Changing the side chains of a minibinder against an XRE family regulator

The starting design is a helical minibinder of 88 residues that lays its third helix across a Burkholderiales transcriptional regulator of the XRE family, with its second helix alongside. Every structure and every gain or loss of binding described here is a computed prediction, not a measurement.

Target sequence: MQSSRLNPPAQKDLRRAFAEAIVERRNELAVSQEMLAEACDLSVSYVSLLERGQRNLTVYSAAKLAAALGMQTSQLVLLAEAKLKNLKRQ

Starting binder sequence: MHGKLTQEAIEEIIELAEEMVEEVGNRKKFQRLIRRVDRLIARHIEDEDDEFLAQYLLMKVVYGAHKSPEEGREAVEELKAYLERIKS

The predicted pose of the binder on its target:
């Protein structure tokens, strides 16, 4: 497993990390993907792809998702980084 | 259609990211700046993996700006270093 100081994380791991962070927070709120998509003005298919790790998250979409999930963008990023750390142990 | 990630494009992206740090207290302007930088990154970086890492580093600029101007500017420098490494 590579050091991440001058080498950013592998993109597939980053996709999975954000996917897991979004799913975890959505489940904590007990809302459906459709309810989340409506709250953040994103399509249900886009939210579904993000949650499956099949779409790259942009900063703009991250800000909208975080607000709908009742958190700041920075908190969503930190949650994803925690997930990224756990992916190294799986 | 993607453009090239030239030095001029990098300077434009970084100028806007620095403005984001300065404008973190202005919610509407901050959100408009995020959208503008997002569009520039998408326009100038063709490789999806390179773009995603740039987007992730921009998310760290958002995080840093909310903590302090110093942390925001530090995150902008990290973004700049990355963009210069992948410059066309």
């Amino acid at each position: 497993m590579q050091s991440s100081r001058l080498n950013p994380p592998a993109q597939k791991d980053l996709r999975r990390a954000f996917a897991e962070a979004i799913v975890e927070r959505r489940n904590e709120l007990a809302v459906s993907q459709e309810m989340l998509a409506e709250a953040c003005d994103l399509s249900v298919s886009y939210v579904s792809l993000l949650e499956r790790g099949q779409r790259n998250l942009t900063v703009y979409s991250a800000a909208k998702l975080a607000a709908a999930l009742g958190m700041q963008t920075s908190q969503l990023v930190l949650l994803a980084e925690a997930k990224l750390k756990n992916l190294k142990r799986q | 259609m993607h453009g090239k990630l030239t030095q001029e494009a990098i300077e434009e992206i970084i100028e806007l990211a620095e403005e984001m740090v300065e404008e973190v207290g202005n919610r509407k302007k901050f959100q408009r700046l995020i959208r503008r930088v997002d569009r520039l990154i998408a326009r100038h970086i063709e490789d999806e993996d390179d773009e995603f890492l740039a987007q992730y580093l921009l998310m760290k600029v958002v995080y840093g700006a909310h903590k302090s101007p110093e942390e925001g500017r530090e995150a902008v420098e990290e973004l700049k270093a990355y963009l210069e490494r992948i410059k066309s």

Along the third helix, the binder's Phe52, Tyr56 and Met59 cover a largely nonpolar target surface that includes Leu14, Phe18 and Leu57. Farther on, its Val62 and Tyr63 meet the target helix beginning at Thr73. From the second helix, the binder's Ile34 and Arg35 rest against the target's Tyr60. Each mutant carries changes to the binder and is compared with the incumbent, the best design so far.

Leu58Tyr is predicted to be very harmful. Tyrosine still touches the target's Val59, as leucine does, but the binder's Ile34 and Val62 lose their target contacts. The larger ring may prop the proteins apart.

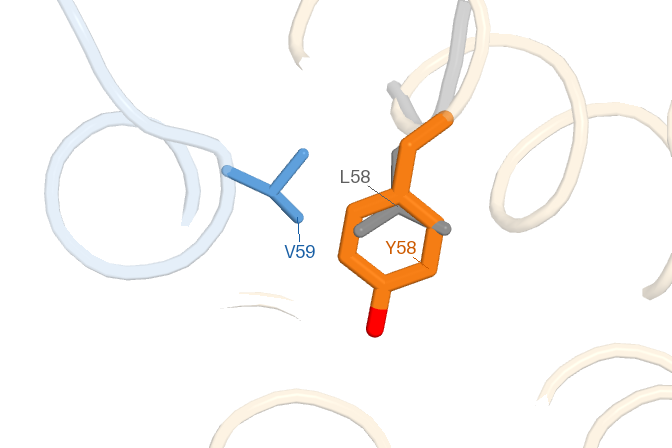
Leu58Tyr beside the target's Val59, with the old side chain gray, the new one orange and target residues blue, as in all the close-ups. Only one of the repeated predictions is pictured each time, with dashes for its possible hydrogen bonds; only those that persist from model to model count as bonds in the text.

Val37Ala + Met59Ile is also predicted to do great harm, and no reliable bound arrangement emerges. The binder's Val37 has no steady target contact, whereas its Met59 nestles among the target's Phe18, Leu57, Thr58, Val59, Ala62 and Val77. Shorter, branched isoleucine may fit there poorly, but alanine could also weaken the binder's own packing.

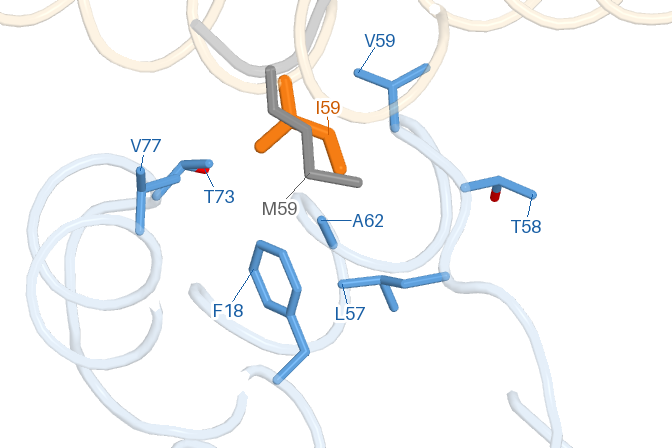
Met59Ile among the target's Phe18, Leu57, Val59, Ala62 and Val77.

The prediction for Ile34Val is harmful. Isoleucine reaches both Val59 and Tyr60 of the target, while valine, one carbon smaller, keeps only Val59. The extra reach appears to matter.

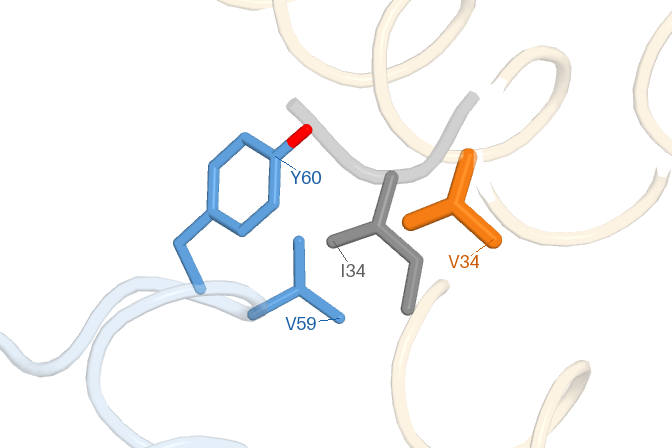
Ile34Val next to the target's Val59 and Tyr60.

Phe52Tyr is predicted to be harmful. Both rings lie against the target's Gln11, Leu14, Arg15, Asn56 and Leu57, so the contacts leave the loss unexplained. Possibly the added hydroxyl gives up water without finding a partner.

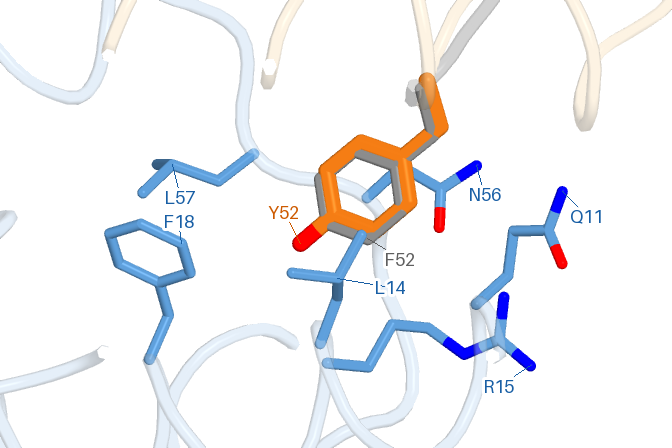
Phe52Tyr with the target's Gln11, Leu14, Arg15, Asn56 and Leu57.

Phe52Leu likewise has a harmful predicted effect. Leucine retains most of the ring's neighbours but falls short of the target's Leu57, suggesting that this site needs size as well as nonpolar character.

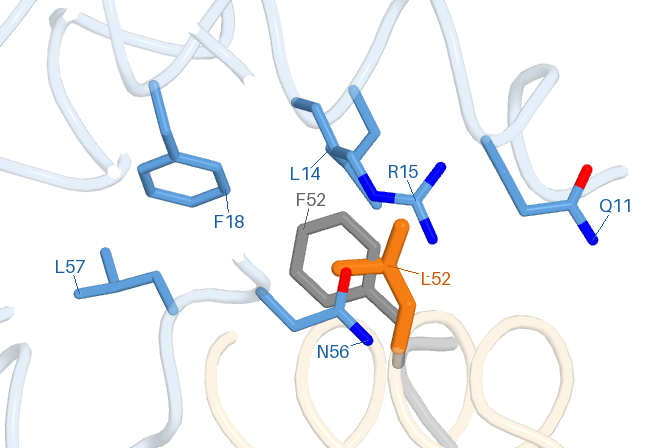
Phe52Leu with the target's Leu14, Arg15, Phe18 and Leu57.

Leu53Gln is predicted to be harmless, neither gaining nor losing appreciably. Leucine's contact with the target's Pro8 gives way to a glancing one with Gln11, and the binder's Tyr56 leaves the target's Pro9. These proline contacts seem to contribute little, and the incumbent stays.

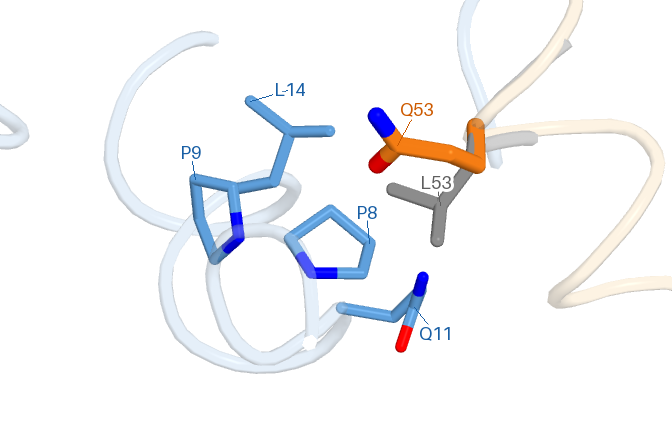
Leu53Gln near the target's Pro8, Pro9 and Gln11.

Gln55Arg is predicted to be severely harmful, leaving the binder's placement uncertain. Glutamine lies against the target's Thr58 and hydrogen-bonds to the backbone of its Val59. A long, charged arginine probably cannot reproduce that close fit.

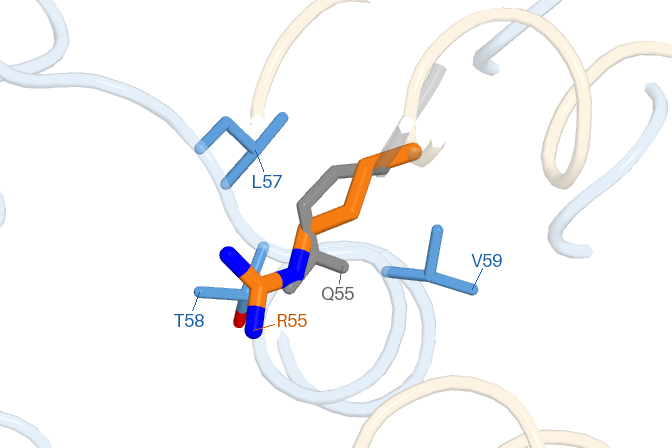
Gln55Arg beside the target's Leu57, Thr58 and Val59.

For Tyr56Asn, the predicted harm is large, and no dependable complex forms in the model. Tyrosine covers the target's Pro9, Leu14 and Phe18 and hydrogen-bonds to its Glu81. Asparagine is polar too, but presumably too short for either job.

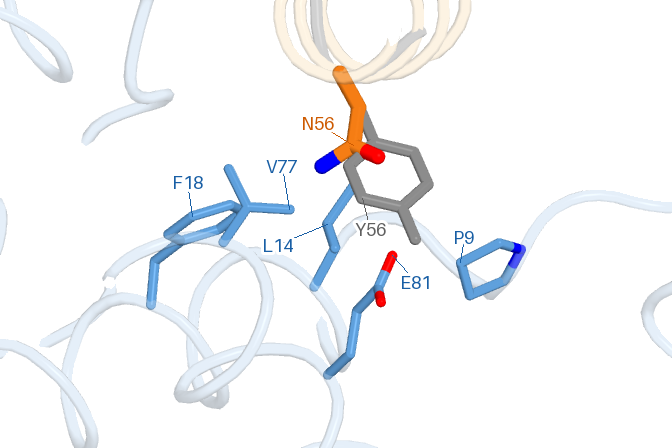
Tyr56Asn laid onto the incumbent's pose, with the target's Pro9, Leu14, Phe18 and Glu81.

Glu48Asp + Met59Phe is predicted to be very harmful, again without a trustworthy placement. The binder's Glu48 bonds to the target's Asn56 through its backbone, which aspartate could in principle preserve. A rigid ring in methionine's pocket is therefore the likelier problem, although the pair does not separate the two effects.

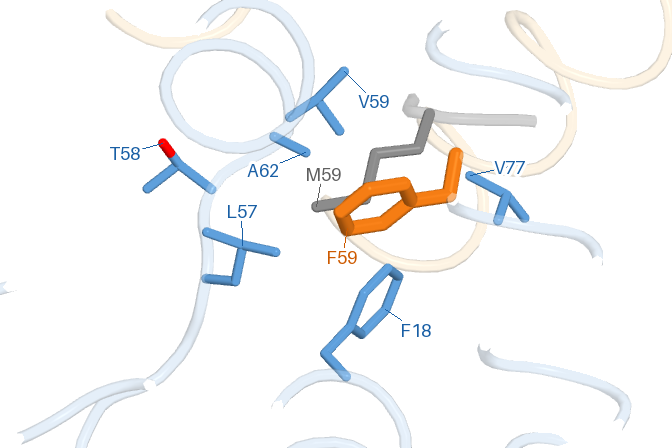
Met59Phe among the target's Phe18, Leu57, Val59, Ala62 and Val77.

Phe52Thr comes out as highly harmful in the prediction, which cannot settle on a bound position. Small, polar threonine would leave much of the surface around the target's Leu14 and Leu57 uncovered. Taken with tyrosine and leucine, it points to a site that prefers a large, wholly nonpolar ring.

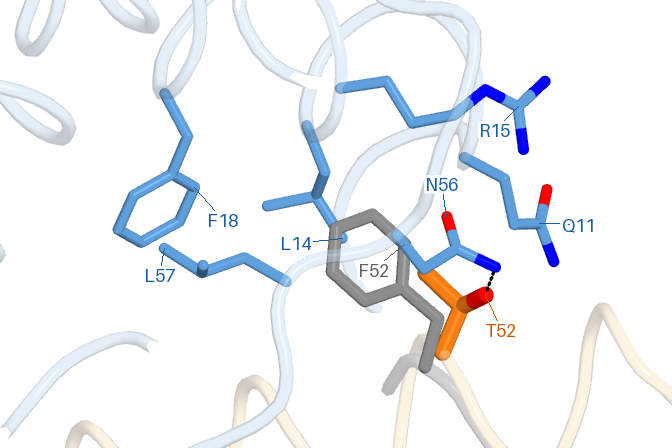
Phe52Thr with the target's Gln11, Leu14, Arg15 and Leu57.

Asp49Asn is predicted to be harmless but no improvement, so it is not kept. Both side chains touch the target's Gln11, and the negative charge appears dispensable in this incumbent.

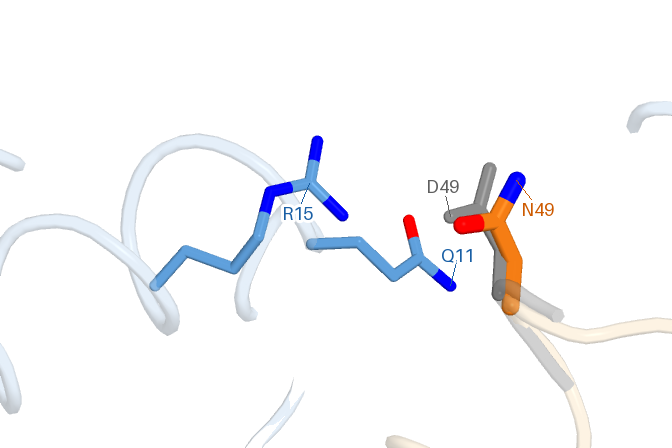
Asp49Asn near the target's Gln11 and Arg15.

Leu58Phe is predicted to cause great harm. Leucine's contact with the target's Val59 gives way to no well-defined interface. Since both phenylalanine and tyrosine fare badly here, the likely obstacle is the ring itself.

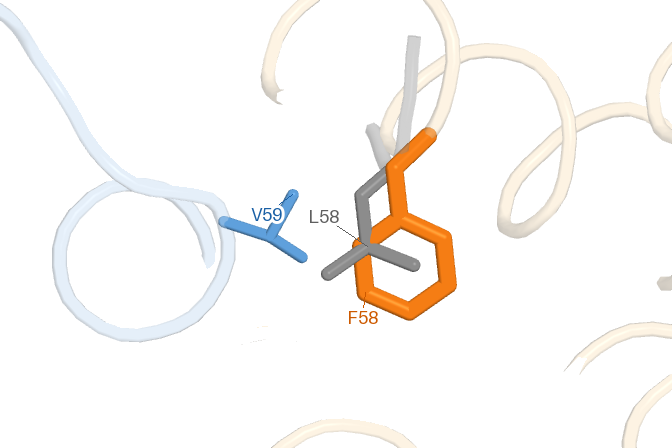
Leu58Phe beside the target's Val59.

Met59Trp, too, is predicted to be strongly harmful and yields no convincing complex. Made alone, it shows that a change at this position suffices to upset the model. The pocket by the target's Phe18 and Leu57 seems to suit a slender, flexible chain better than branches or rings.

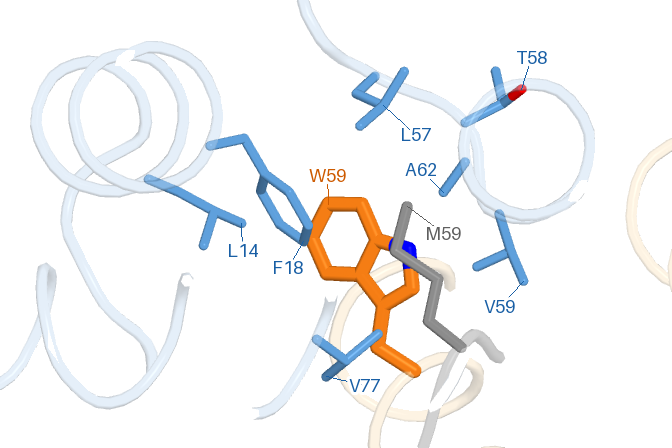
Met59Trp among the target's Leu14, Phe18, Leu57, Ala62 and Val77.

With Asp38Glu, the predicted effect is very harmful, and the binding arrangement becomes uncertain. Aspartate only grazes the target's Thr58, Val59 and Tyr60, so lost contacts hardly explain this. The longer side chain may push its charge into a crowded space.

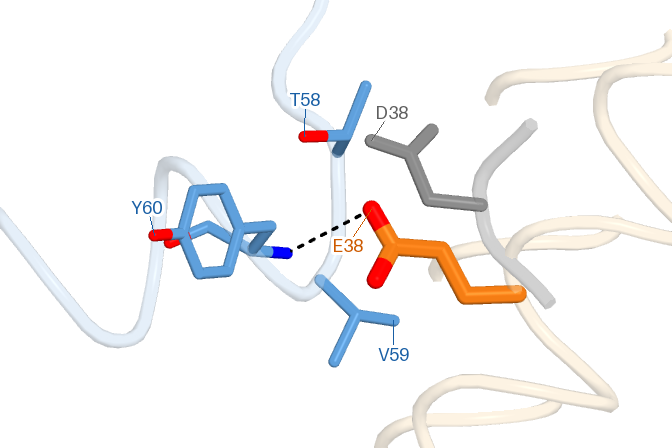
Asp38Glu next to the target's Thr58, Val59 and Tyr60.

His66Glu + Arg85Glu is predicted to be helpful. Where histidine has no steady partner, the binder's Glu66 hydrogen-bonds to the target's Ser74. At binder position 85, arginine's faint contact with the target's Leu6 disappears. The new bond is a plausible cause, but neither change is tested alone. Both enter the new incumbent.

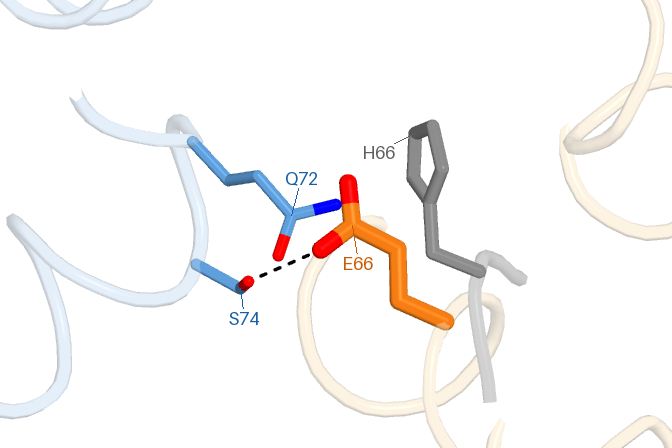
His66Glu near the target's Gln72 and Ser74.

Tyr56Val, made on this incumbent, is predicted to be very harmful, with no reliable docking. Valine is nonpolar but can neither span the target's Pro9, Leu14 and Phe18 nor bond to its Glu81. As with asparagine, the missing ring and reach probably account for the loss.

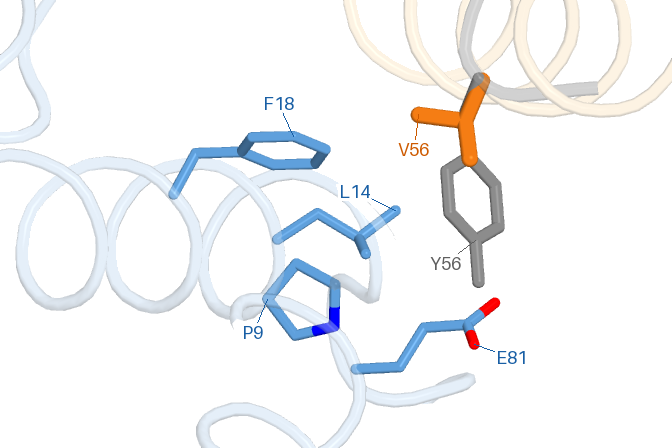
Tyr56Val with the target's Pro9, Leu14, Phe18 and Glu81.

The prediction for Val62Ile is helpful. Isoleucine keeps valine's contact with the target's Thr73, and the binder's Asp38 now rests against the target's Val59. The added carbon may fill the interface more snugly, though the contacts do not establish this. The change is carried forward.

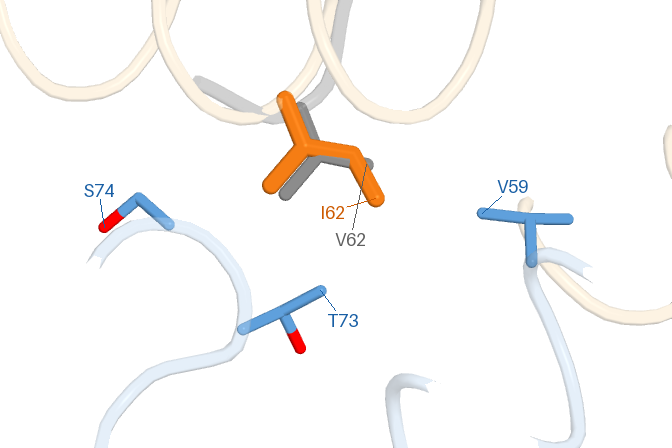
Val62Ile near the target's Val59, Thr73 and Ser74.

Tyr63Lys is predicted to be helpful. Lysine retains tyrosine's contacts with the target's Ser74 and Leu78, adds Val77, and forms a salt bridge with Glu81. Its hydrocarbon stem can evidently pack while its charged tip reaches the acid. The binder's Ile62 also gains the target's Val59, and its Glu66 bonds to the backbone of the target's Ser74. These gains appear to outweigh the binder's Asp38 leaving the target's Val59 and its Met59 leaving the target's Val77. The mutant becomes the incumbent.

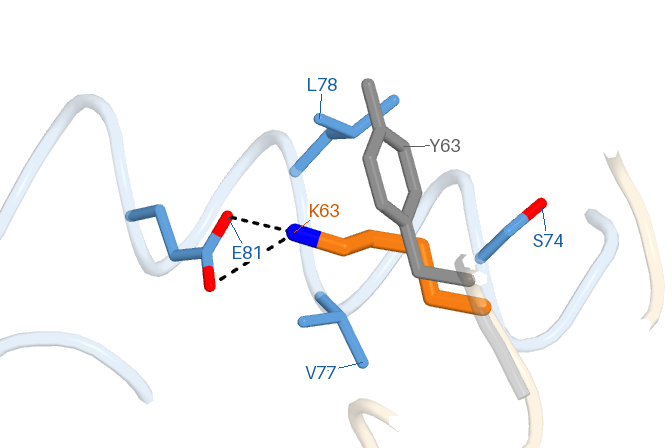
Tyr63Lys with the target's Ser74, Val77, Leu78 and Glu81.

The best design overall thus carries Val62Ile + Tyr63Lys + His66Glu + Arg85Glu. It has a confidently modelled interface and is predicted to bind far better than the starting design.

Final binder sequence: MHGKLTQEAIEEIIELAEEMVEEVGNRKKFQRLIRRVDRLIARHIEDEDDEFLAQYLLMKVIKGAEKSPEEGREAVEELKAYLEEIKS

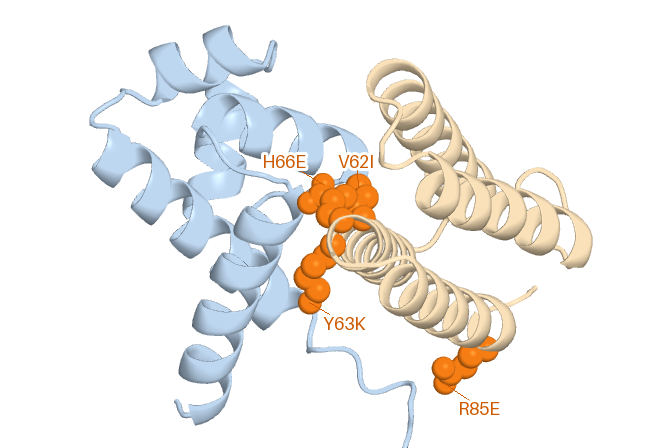
The final complex, with the target pale blue, the binder pale orange and the side chains that differ from the start as orange spheres.

Against this target, the predictions favor a closely fitted centre: phenylalanine at binder position 52, tyrosine at 56 and flexible methionine at 59, together covering the target's Leu14, Phe18 and Leu57. Around the target's Val59 and Tyr60, they favor a binder with Gln55 for the backbone hydrogen bond, aliphatic Leu58 and Ile34, and short Asp38. They disfavor shrinking binder positions 34, 52 or 56, adding a hydroxyl at 52, putting rings at 58 or 59, and lengthening 38 or 55. Binder positions 49 and 53 tolerate the neutral amides tried.

The predicted gains lie chiefly along the target helix running from Thr73 to Glu81. There the models favor isoleucine at binder position 62 against the target's Thr73, a long positive side chain at 63 reaching its Glu81, and, on the evidence of a paired change, a hydrogen-bond acceptor at 66 facing its Ser74.